The target is an ASCH domain-containing protein from Pseudomonadota.

Target sequence: MIHRLKILPEYFEAVKQKVKRAEFRKNDRDFKVGDLLLLEEYDKTNNQYTGRFILVRITHVTDLADWAAGYVMLSIDNLSSGKALRVTKSNER

Starting nanobody, numbered sequentially along its chain: QLQLVESGGGLVQAGGSMRLSCAASRNIVNMLVGWHRQAPGKQRELVAKIYYDSEDYADSVKGRFTISRDNTKNTVYLQMNSLKVEDTAVYYCAALDPATLQKYWGQGTQVTVSS

Predicted structure:
Amino acid sequence: MIHRLKILPEYFEAVKQKVKRAEFRKNDRDFKVGDLLLLEEYDKTNNQYTGRFILVRITHVTDLADWAAGYVMLSIDNLSSGKALRVTKSNER
Amino acid sequence: QLQLVESGGGLVQAGGSMRLSCAASRNIVNMLVGWHRQAPGKQRELVAKIYYDSEDYADSVKGRFTISRDNTKNTVYLQMNSLKVEDTAVYYCAALDPATLQKYWGQGTQVTVSS
């Protein structure tokens, strides 16, 4: 229902500004319309989450079988964004 | 209209390296870009893709191939290391516009890996 995904800081801004409106992923999590993606900003240089996040909803799932078997395009719509008061170690990838 | 032109293919010895380039006729920052390959008698397969911060690779090339891009040159690259004879194929640059689902294909570049 909620899928947690890492996002690098420069692409976090692209999603926040609605320039990046899709995700392309292997369909390894049974993504469905109405599912939520929690995009958590991750600083790769320091190997830690910054605390910023964007919550988006999957509005459409496009099968890419004719371009890349096993992959889907997830169309997304921004719901909310924020920042946690502390940075925690995440087990999600 | 978008045009994709591959370059950098050729003959290389097994264990060697080669870098492919895909030059686009306009900005492709917002597009999914991939490298596909087709060996004789086989189906075309995706070997690498890049979209914003998302990269992924076919299992057969993981650790050996790296996709990257230079948005100032509208160019996507495929760095191929530790090449094997089974990497011999025509390599195609391809792009998909997520807004329209329009697909674009280059004409391909031959890569031949000799033992």

All structures and binding effects described here are computed predictions, not measurements.

## Design 1: T100V

Q: Does the T100V variant outperform the starting nanobody, our first baseline, at binding?

A: No, it is predicted to underperform. The binder's Thr100, in CDR3, has no stable contact with the target, and the valine variant cannot be placed reliably, so contacts do not explain the loss.

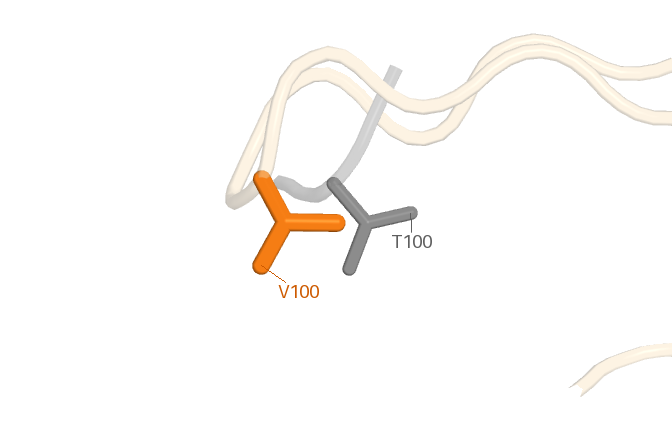
T100V, with the old side chain gray and the new one orange; target residues, blue in close-ups, are too distant to appear. Dashes in these pictures mark polar contacts in a single prediction; some don't hold up in repeat predictions, and the text doesn't count them.

## Design 2: A94M/P98T

Q: What does A94M/P98T do to target engagement?

A: Engagement is predicted to weaken. In CDR3, Ala94 rests against the target's Trp67 and Pro98 against its Met73. No convincing complex emerges after the edits. Methionine may crowd the tryptophan, or losing proline may loosen the loop.

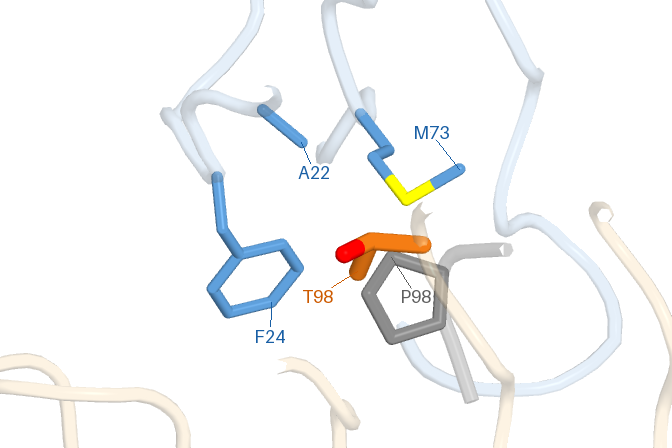
P98T beside target residues Ala22, Phe24 and Met73.

## Design 3: N30T/V33K/Y52W/A99D

Q: Does N30T/V33K/Y52W/A99D confer improved recognition of the target?

A: Yes, predicted recognition improves, and this becomes the baseline. In CDR2, Tyr52 lies against the target's Tyr11 and Lys20; the larger tryptophan also reaches its Ala14 and Val19. In CDR3, Asp99 forms a salt bridge with the target's Arg21, where alanine had no lasting partner. The CDR1 positions 30 and 33 stay marginal. Wider packing and the charge pair may both help, but neither is tested alone.

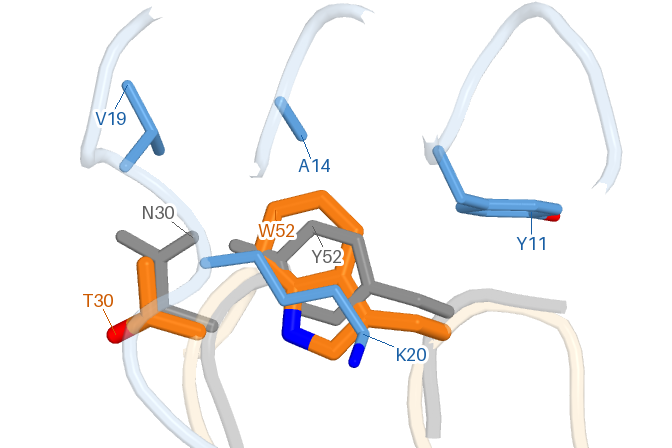
Y52W and N30T with target residues Tyr11, Ala14, Val19 and Lys20.

## Design 4: K33L/W52V/D53M/K103H

Q: Does K33L/W52V/D53M/K103H bind better than the new baseline?

A: No, it is expected to bind less well. Of the four target residues that Trp52 covers, valine keeps only Tyr11. In CDR3, His103 hydrogen-bonds to the target's Trp67 but gives up lysine's salt bridge to its Asp66. Met53 trades the target's Tyr11 for its Lys6, and Leu33 remains peripheral. The lost packing and charge pair are plausible causes.

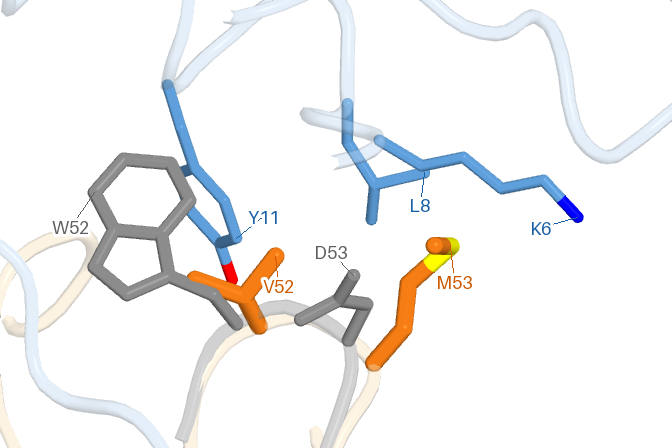
W52V and D53M near target residues Lys6, Leu8 and Tyr11, with the old binder laid onto the new pose.

## Design 5: A94T

Q: What consequence would you predict for A94T?

A: Probably no change in modelled engagement, so the baseline keeps Ala94. Threonine sits against the target's Trp67 just as alanine does, suggesting room for a slightly larger side chain but no reward for it.

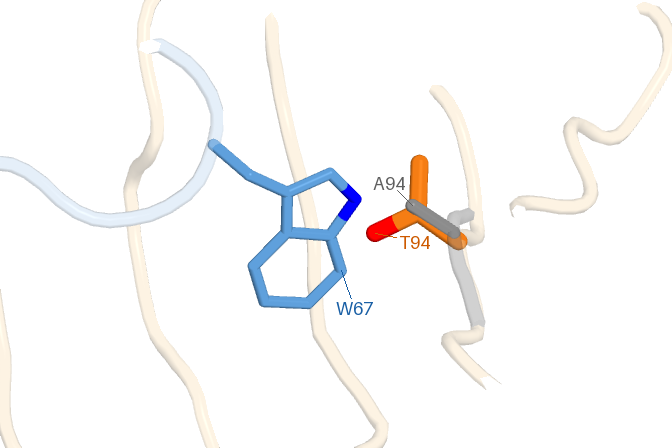
A94T beside the target's Trp67.

## Design 6: E55T

Q: Does E55T improve recognition of the target?

A: No, predicted recognition is essentially unaffected, and the edit is not kept. Neither glutamate nor threonine at this CDR2 position holds a contact with the target, and the few shifts elsewhere seem to balance out.

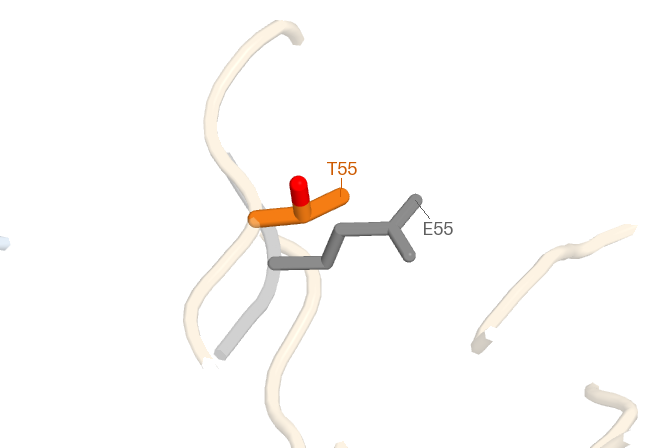
E55T, with no target residue near enough to draw.

## Design 7: G34T/D53I/A94R/K103D

Q: Does the G34T/D53I/A94R/K103D variant outperform the baseline?

A: No, it is predicted to underperform badly, with no dependable binding pose. In the baseline, Gly34, Ala94 and Lys103 all border the target's Trp67, while Asp53 meets its Leu8 and Tyr11. Arginine may overfill position 94, and Asp103 would put a negative charge near the target's Asp66, but the four effects cannot be separated.

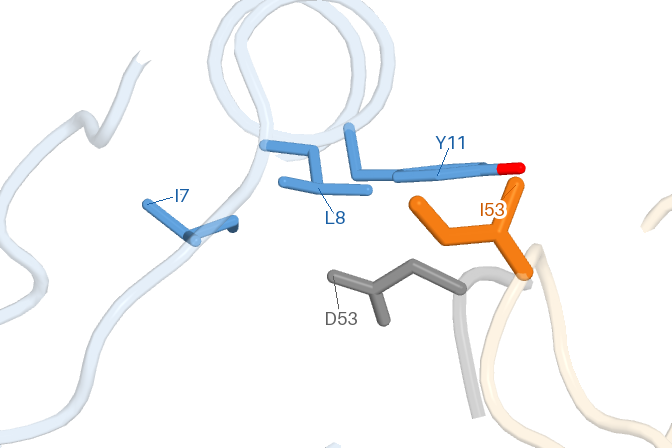
D53I near target residues Ile7, Leu8 and Tyr11, with the variant laid onto the earlier pose.

## Design 8: K33L/Y51K

Q: How should K33L/Y51K affect target engagement?

A: Engagement is predicted to be much weaker. The binder's Lys33 only grazes the target, but Tyr51, in CDR2, lies along target strand residues Ala22, Glu23 and Phe24 and hydrogen-bonds to the Ala22 backbone. The variant finds no credible fit, and losing that ring and hydroxyl seems the likelier cause.

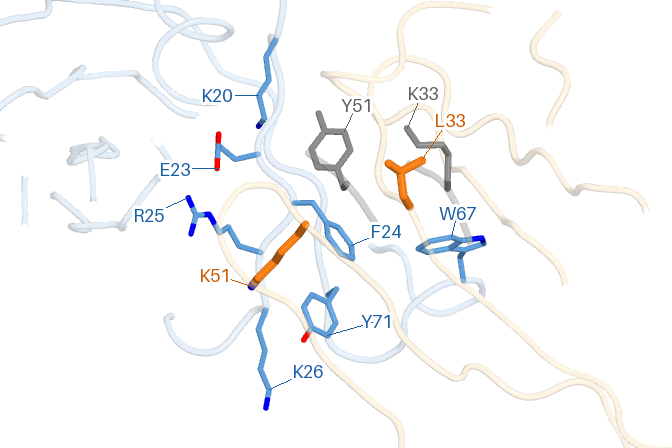
Y51K and K33L with target residues including Lys20, Glu23, Phe24 and Trp67.

## Design 9: T30N/D53E/E55T/K103R

Q: Does T30N/D53E/E55T/K103R confer better recognition?

A: No, computed recognition is about the same, and the baseline stands. Asn30 gains a hydrogen bond to the backbone of the target's Arg21. Glu53 pairs with the target's Lys20 but also approaches its Glu23, so attraction and repulsion may cancel. Arg103 preserves the salt bridge to the target's Asp66, and Thr55 stays out of contact.

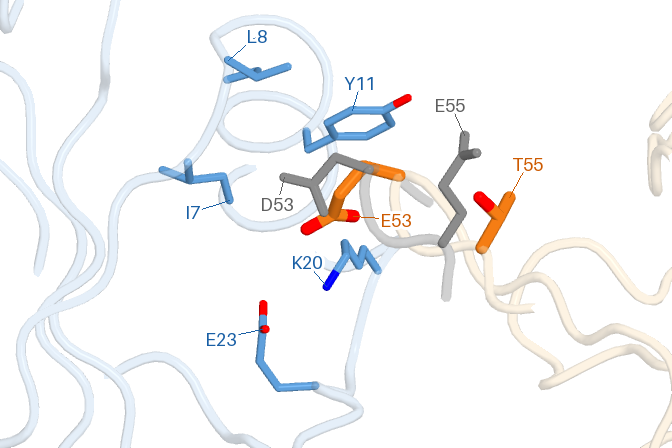
D53E and E55T with target residues Ile7, Leu8, Tyr11, Lys20 and Glu23.

## Design 10: A95W/D99W

Q: Does A95W/D99W beat the baseline at binding?

A: No, it is predicted to fall short. In CDR3, Ala95 just brushes the target's Trp67, while Asp99 pairs with its Arg21. Two tryptophans add considerable bulk and remove that charge. Either could matter, and the modelled complex is too uncertain to say which.

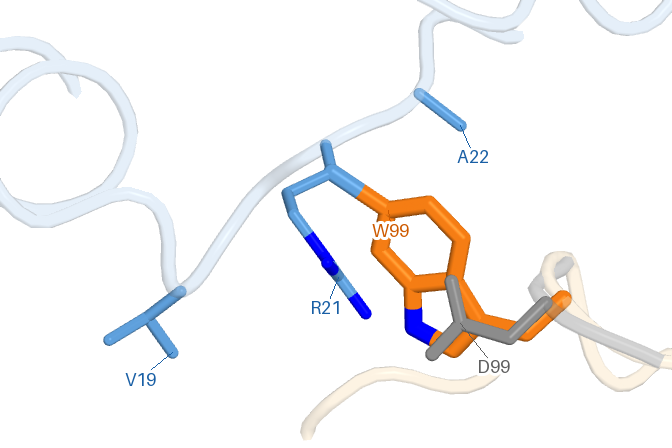
D99W beside target residues Val19, Arg21 and Ala22.

## Design 11: W52Y/D99E

Q: What happens to engagement with W52Y/D99E?

A: Little or no change is predicted, so neither edit is kept. Glu99 maintains the salt bridge to the target's Arg21. Tyr52 holds the target's Tyr11 and Lys20 but lets go of its Ala14 and Val19, which suggests that tryptophan's extra reach is not essential.

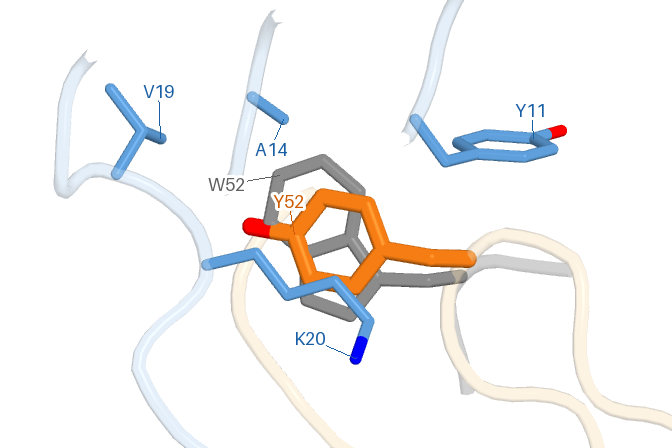
W52Y with target residues Tyr11, Ala14, Val19 and Lys20.

## Design 12: K49Q/D53G

Q: Does K49Q/D53G confer improved recognition?

A: Yes, modelled recognition improves, and both CDR2 edits enter the baseline. Lys49 touches the target's Phe24, Trp67 and Tyr71, hydrogen-bonding to the last; glutamine keeps Phe24 and hydrogen-bonds to Trp67 instead. A neutral side chain may be easier to bury among these rings. Gly53 gives up aspartate's packing against the target's Leu8 and Tyr11, perhaps letting the loop settle more comfortably.

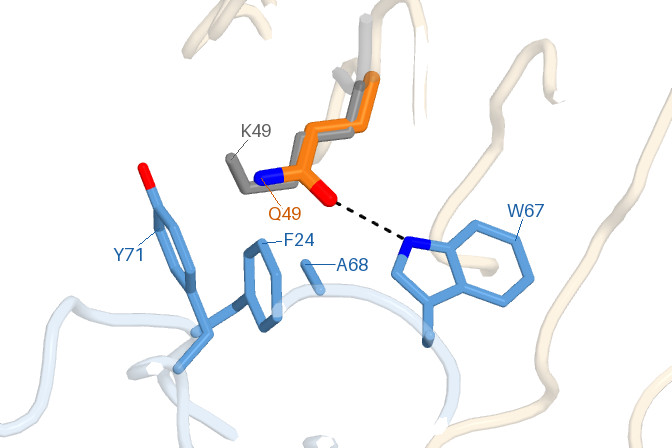
K49Q among target residues Phe24, Trp67, Ala68 and Tyr71.

## Design 13: T30N/K33V/Q49K/G53E

Q: Does the T30N/K33V/Q49K/G53E variant outperform this baseline?

A: No, its predicted binding is far poorer. Lys49 returns a charge to the aromatic patch and loses the hydrogen bond to the target's Trp67. Glu53 sits near the target's like-charged Glu23, and the binder's Trp52 loses its backbone hydrogen bond to target Tyr11. Together these may outweigh Asn30's new contacts with the target's Lys20 and Arg21. Val33 hardly participates.

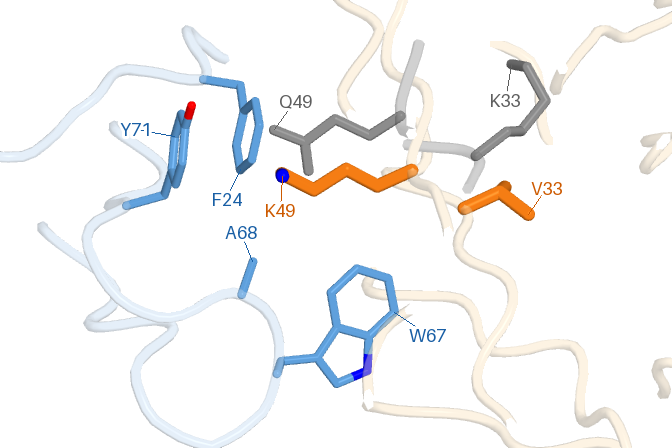
Q49K and K33V with target residues Phe24, Trp67, Ala68 and Tyr71.

## Design 14: G53D

Q: What would you predict for engagement after G53D?

A: Probably weaker engagement, according to the model. Aspartate regains contact with the target's Leu8 and Tyr11, yet the backbone hydrogen bond from binder Trp52 to Tyr11 disappears. This single edit shows that glycine contributes in this baseline, possibly by letting its neighbour adopt a better backbone geometry.

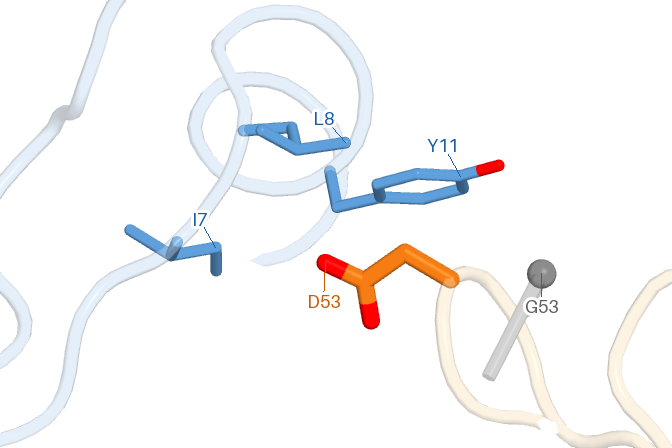
G53D beside target residues Ile7, Leu8 and Tyr11.

## Design 15: P98W/K103N

Q: Does P98W/K103N improve recognition?

A: No, predicted recognition worsens sharply. Trp98 keeps proline's contact with the target's Met73 and adds its Ala22 and Thr62, while the binder's Leu101 loses hold of Thr62. Asn103 cannot form the salt bridge to the target's Asp66. The added packing apparently fails to repay the lost charge, the lost proline rigidity, or both.

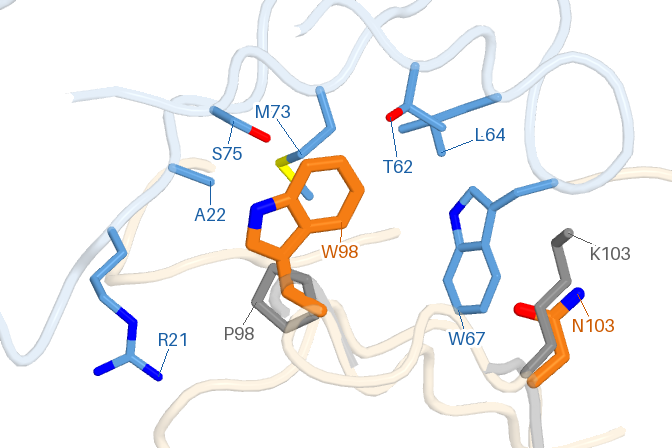
P98W and K103N with target residues including Ala22, Thr62, Trp67 and Met73.

## Design 16: L96F

Q: Does L96F outperform the baseline at binding?

A: Yes, it is predicted to outperform, and it becomes the baseline. Leu96, in CDR3, touches the target's Leu64 and Trp67. Phenylalanine keeps both and extends to its Thr62 and Met73, so the broad ring probably fills this largely hydrophobic surface more completely.

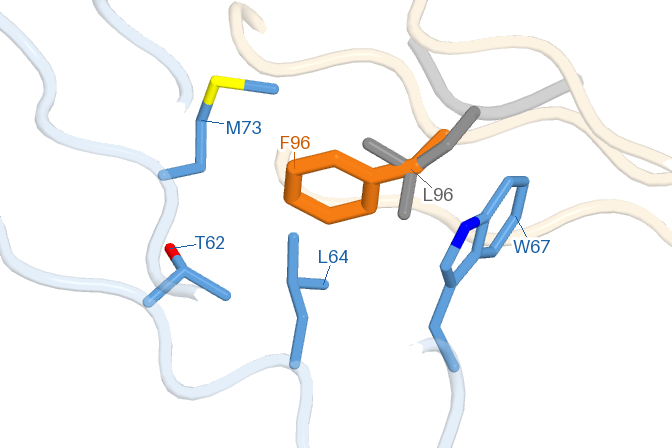
L96F among target residues Thr62, Leu64, Trp67 and Met73.

## Design 17: Y51I

Q: What is the consequence of Y51I for engagement?

A: Much weaker engagement is expected. Tyr51 spans the target's Lys20, Ala22, Phe24 and Met73 and hydrogen-bonds to the Ala22 backbone. Isoleucine retains only Phe24, and the binder shifts on the target. With lysine also faring poorly here in a paired edit, tyrosine looks like an anchor that neither charge nor plain hydrophobicity replaces.

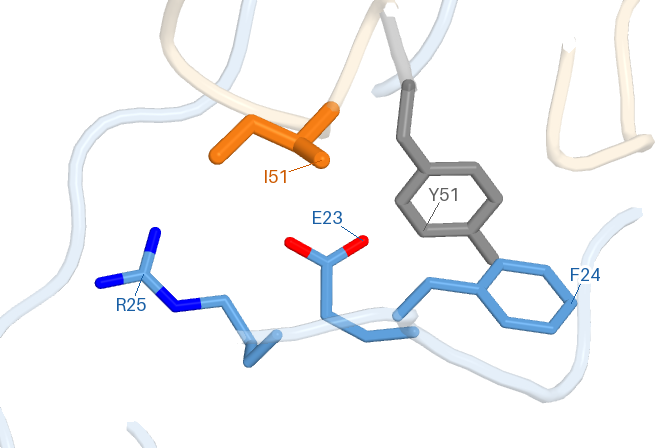
Y51I near target residues Glu23, Phe24 and Arg25, with the old binder laid onto the new pose.

## Design 18: A94E

Q: Does A94E confer improved recognition?

A: No, computed recognition is far worse. Ala94 sits against the target's Trp67, and the glutamate variant yields no trustworthy pose. Since threonine is tolerated, the likely trouble is a longer, charged side chain in a tight nonpolar space.

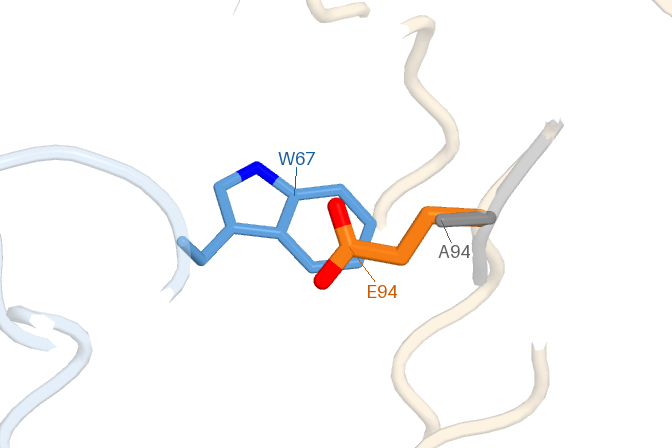
A94E beside the target's Trp67, with the variant laid onto the earlier pose.

## Design 19: Q49V

Q: Does the Q49V variant bind better than the baseline?

A: No, they are predicted to perform alike, and Gln49 stays. Valine keeps the target's Phe24 and replaces the hydrogen bond to its Trp67 with nonpolar contact. Being uncharged may matter more here than making that bond.

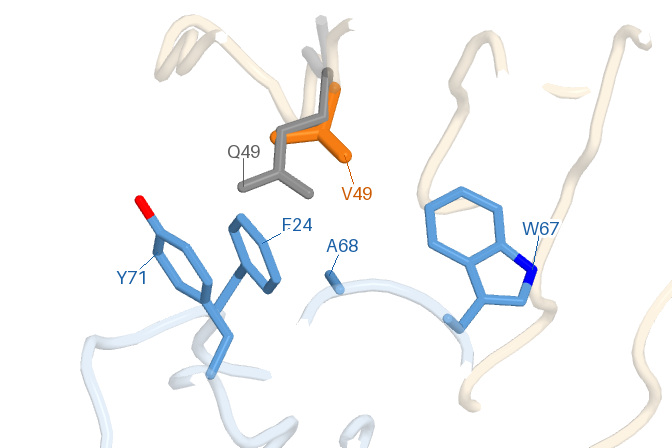
Q49V among target residues Phe24, Trp67, Ala68 and Tyr71.

## What the predictions favor

The best overall is design 16, which carries N30T/V33K/K49Q/Y52W/D53G/L96F/A99D. It has a confidently modelled interface and is predicted to bind far better than the starting nanobody.

Final sequence: QLQLVESGGGLVQAGGSMRLSCAASRNIVTMLKGWHRQAPGKQRELVAQIYWGSEDYADSVKGRFTISRDNTKNTVYLQMNSLKVEDTAVYYCAAFDPDTLQKYWGQGTQVTVSS

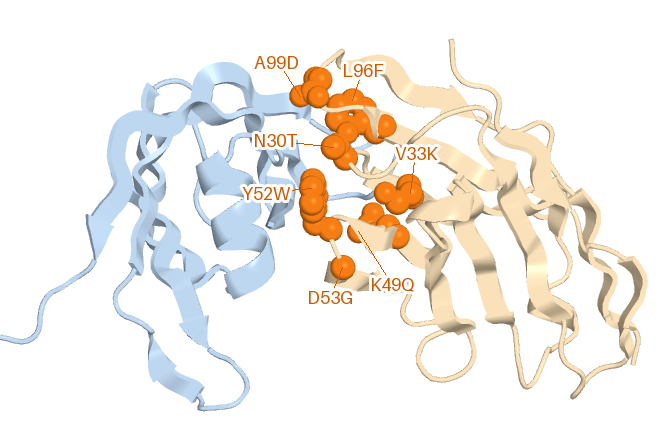
The whole final complex, with the target pale blue, the binder pale orange and side chains that differ from the start as orange spheres.

The predictions favor a binder that closely covers the target's hydrophobic patch of Phe24, Leu64, Trp67 and Met73. On the binder, that means phenylalanine at 96, a small residue such as alanine or threonine at 94, and probably an uncharged one at 49. The binder's Leu32, His36 and Pro98 also line this patch, though none is edited alone.

In CDR2, they favor Tyr51 for its ring and its hydrogen bond to the target backbone, an aromatic residue at 52 against the target's Tyr11 and Lys20, and glycine at 53. Two charge pairs complete the interface, with support only from combined edits: an acidic residue at 99 for the target's Arg21, and lysine or arginine at 103 for its Asp66.

They argue against replacing the binder's Tyr51, putting long or charged side chains at 94, returning an acid to 53, removing the positive charge at 103, or swapping Thr100 for valine. Extra contacts alone do not ensure stronger predicted binding, especially when a backbone hydrogen bond or salt bridge is lost along the way.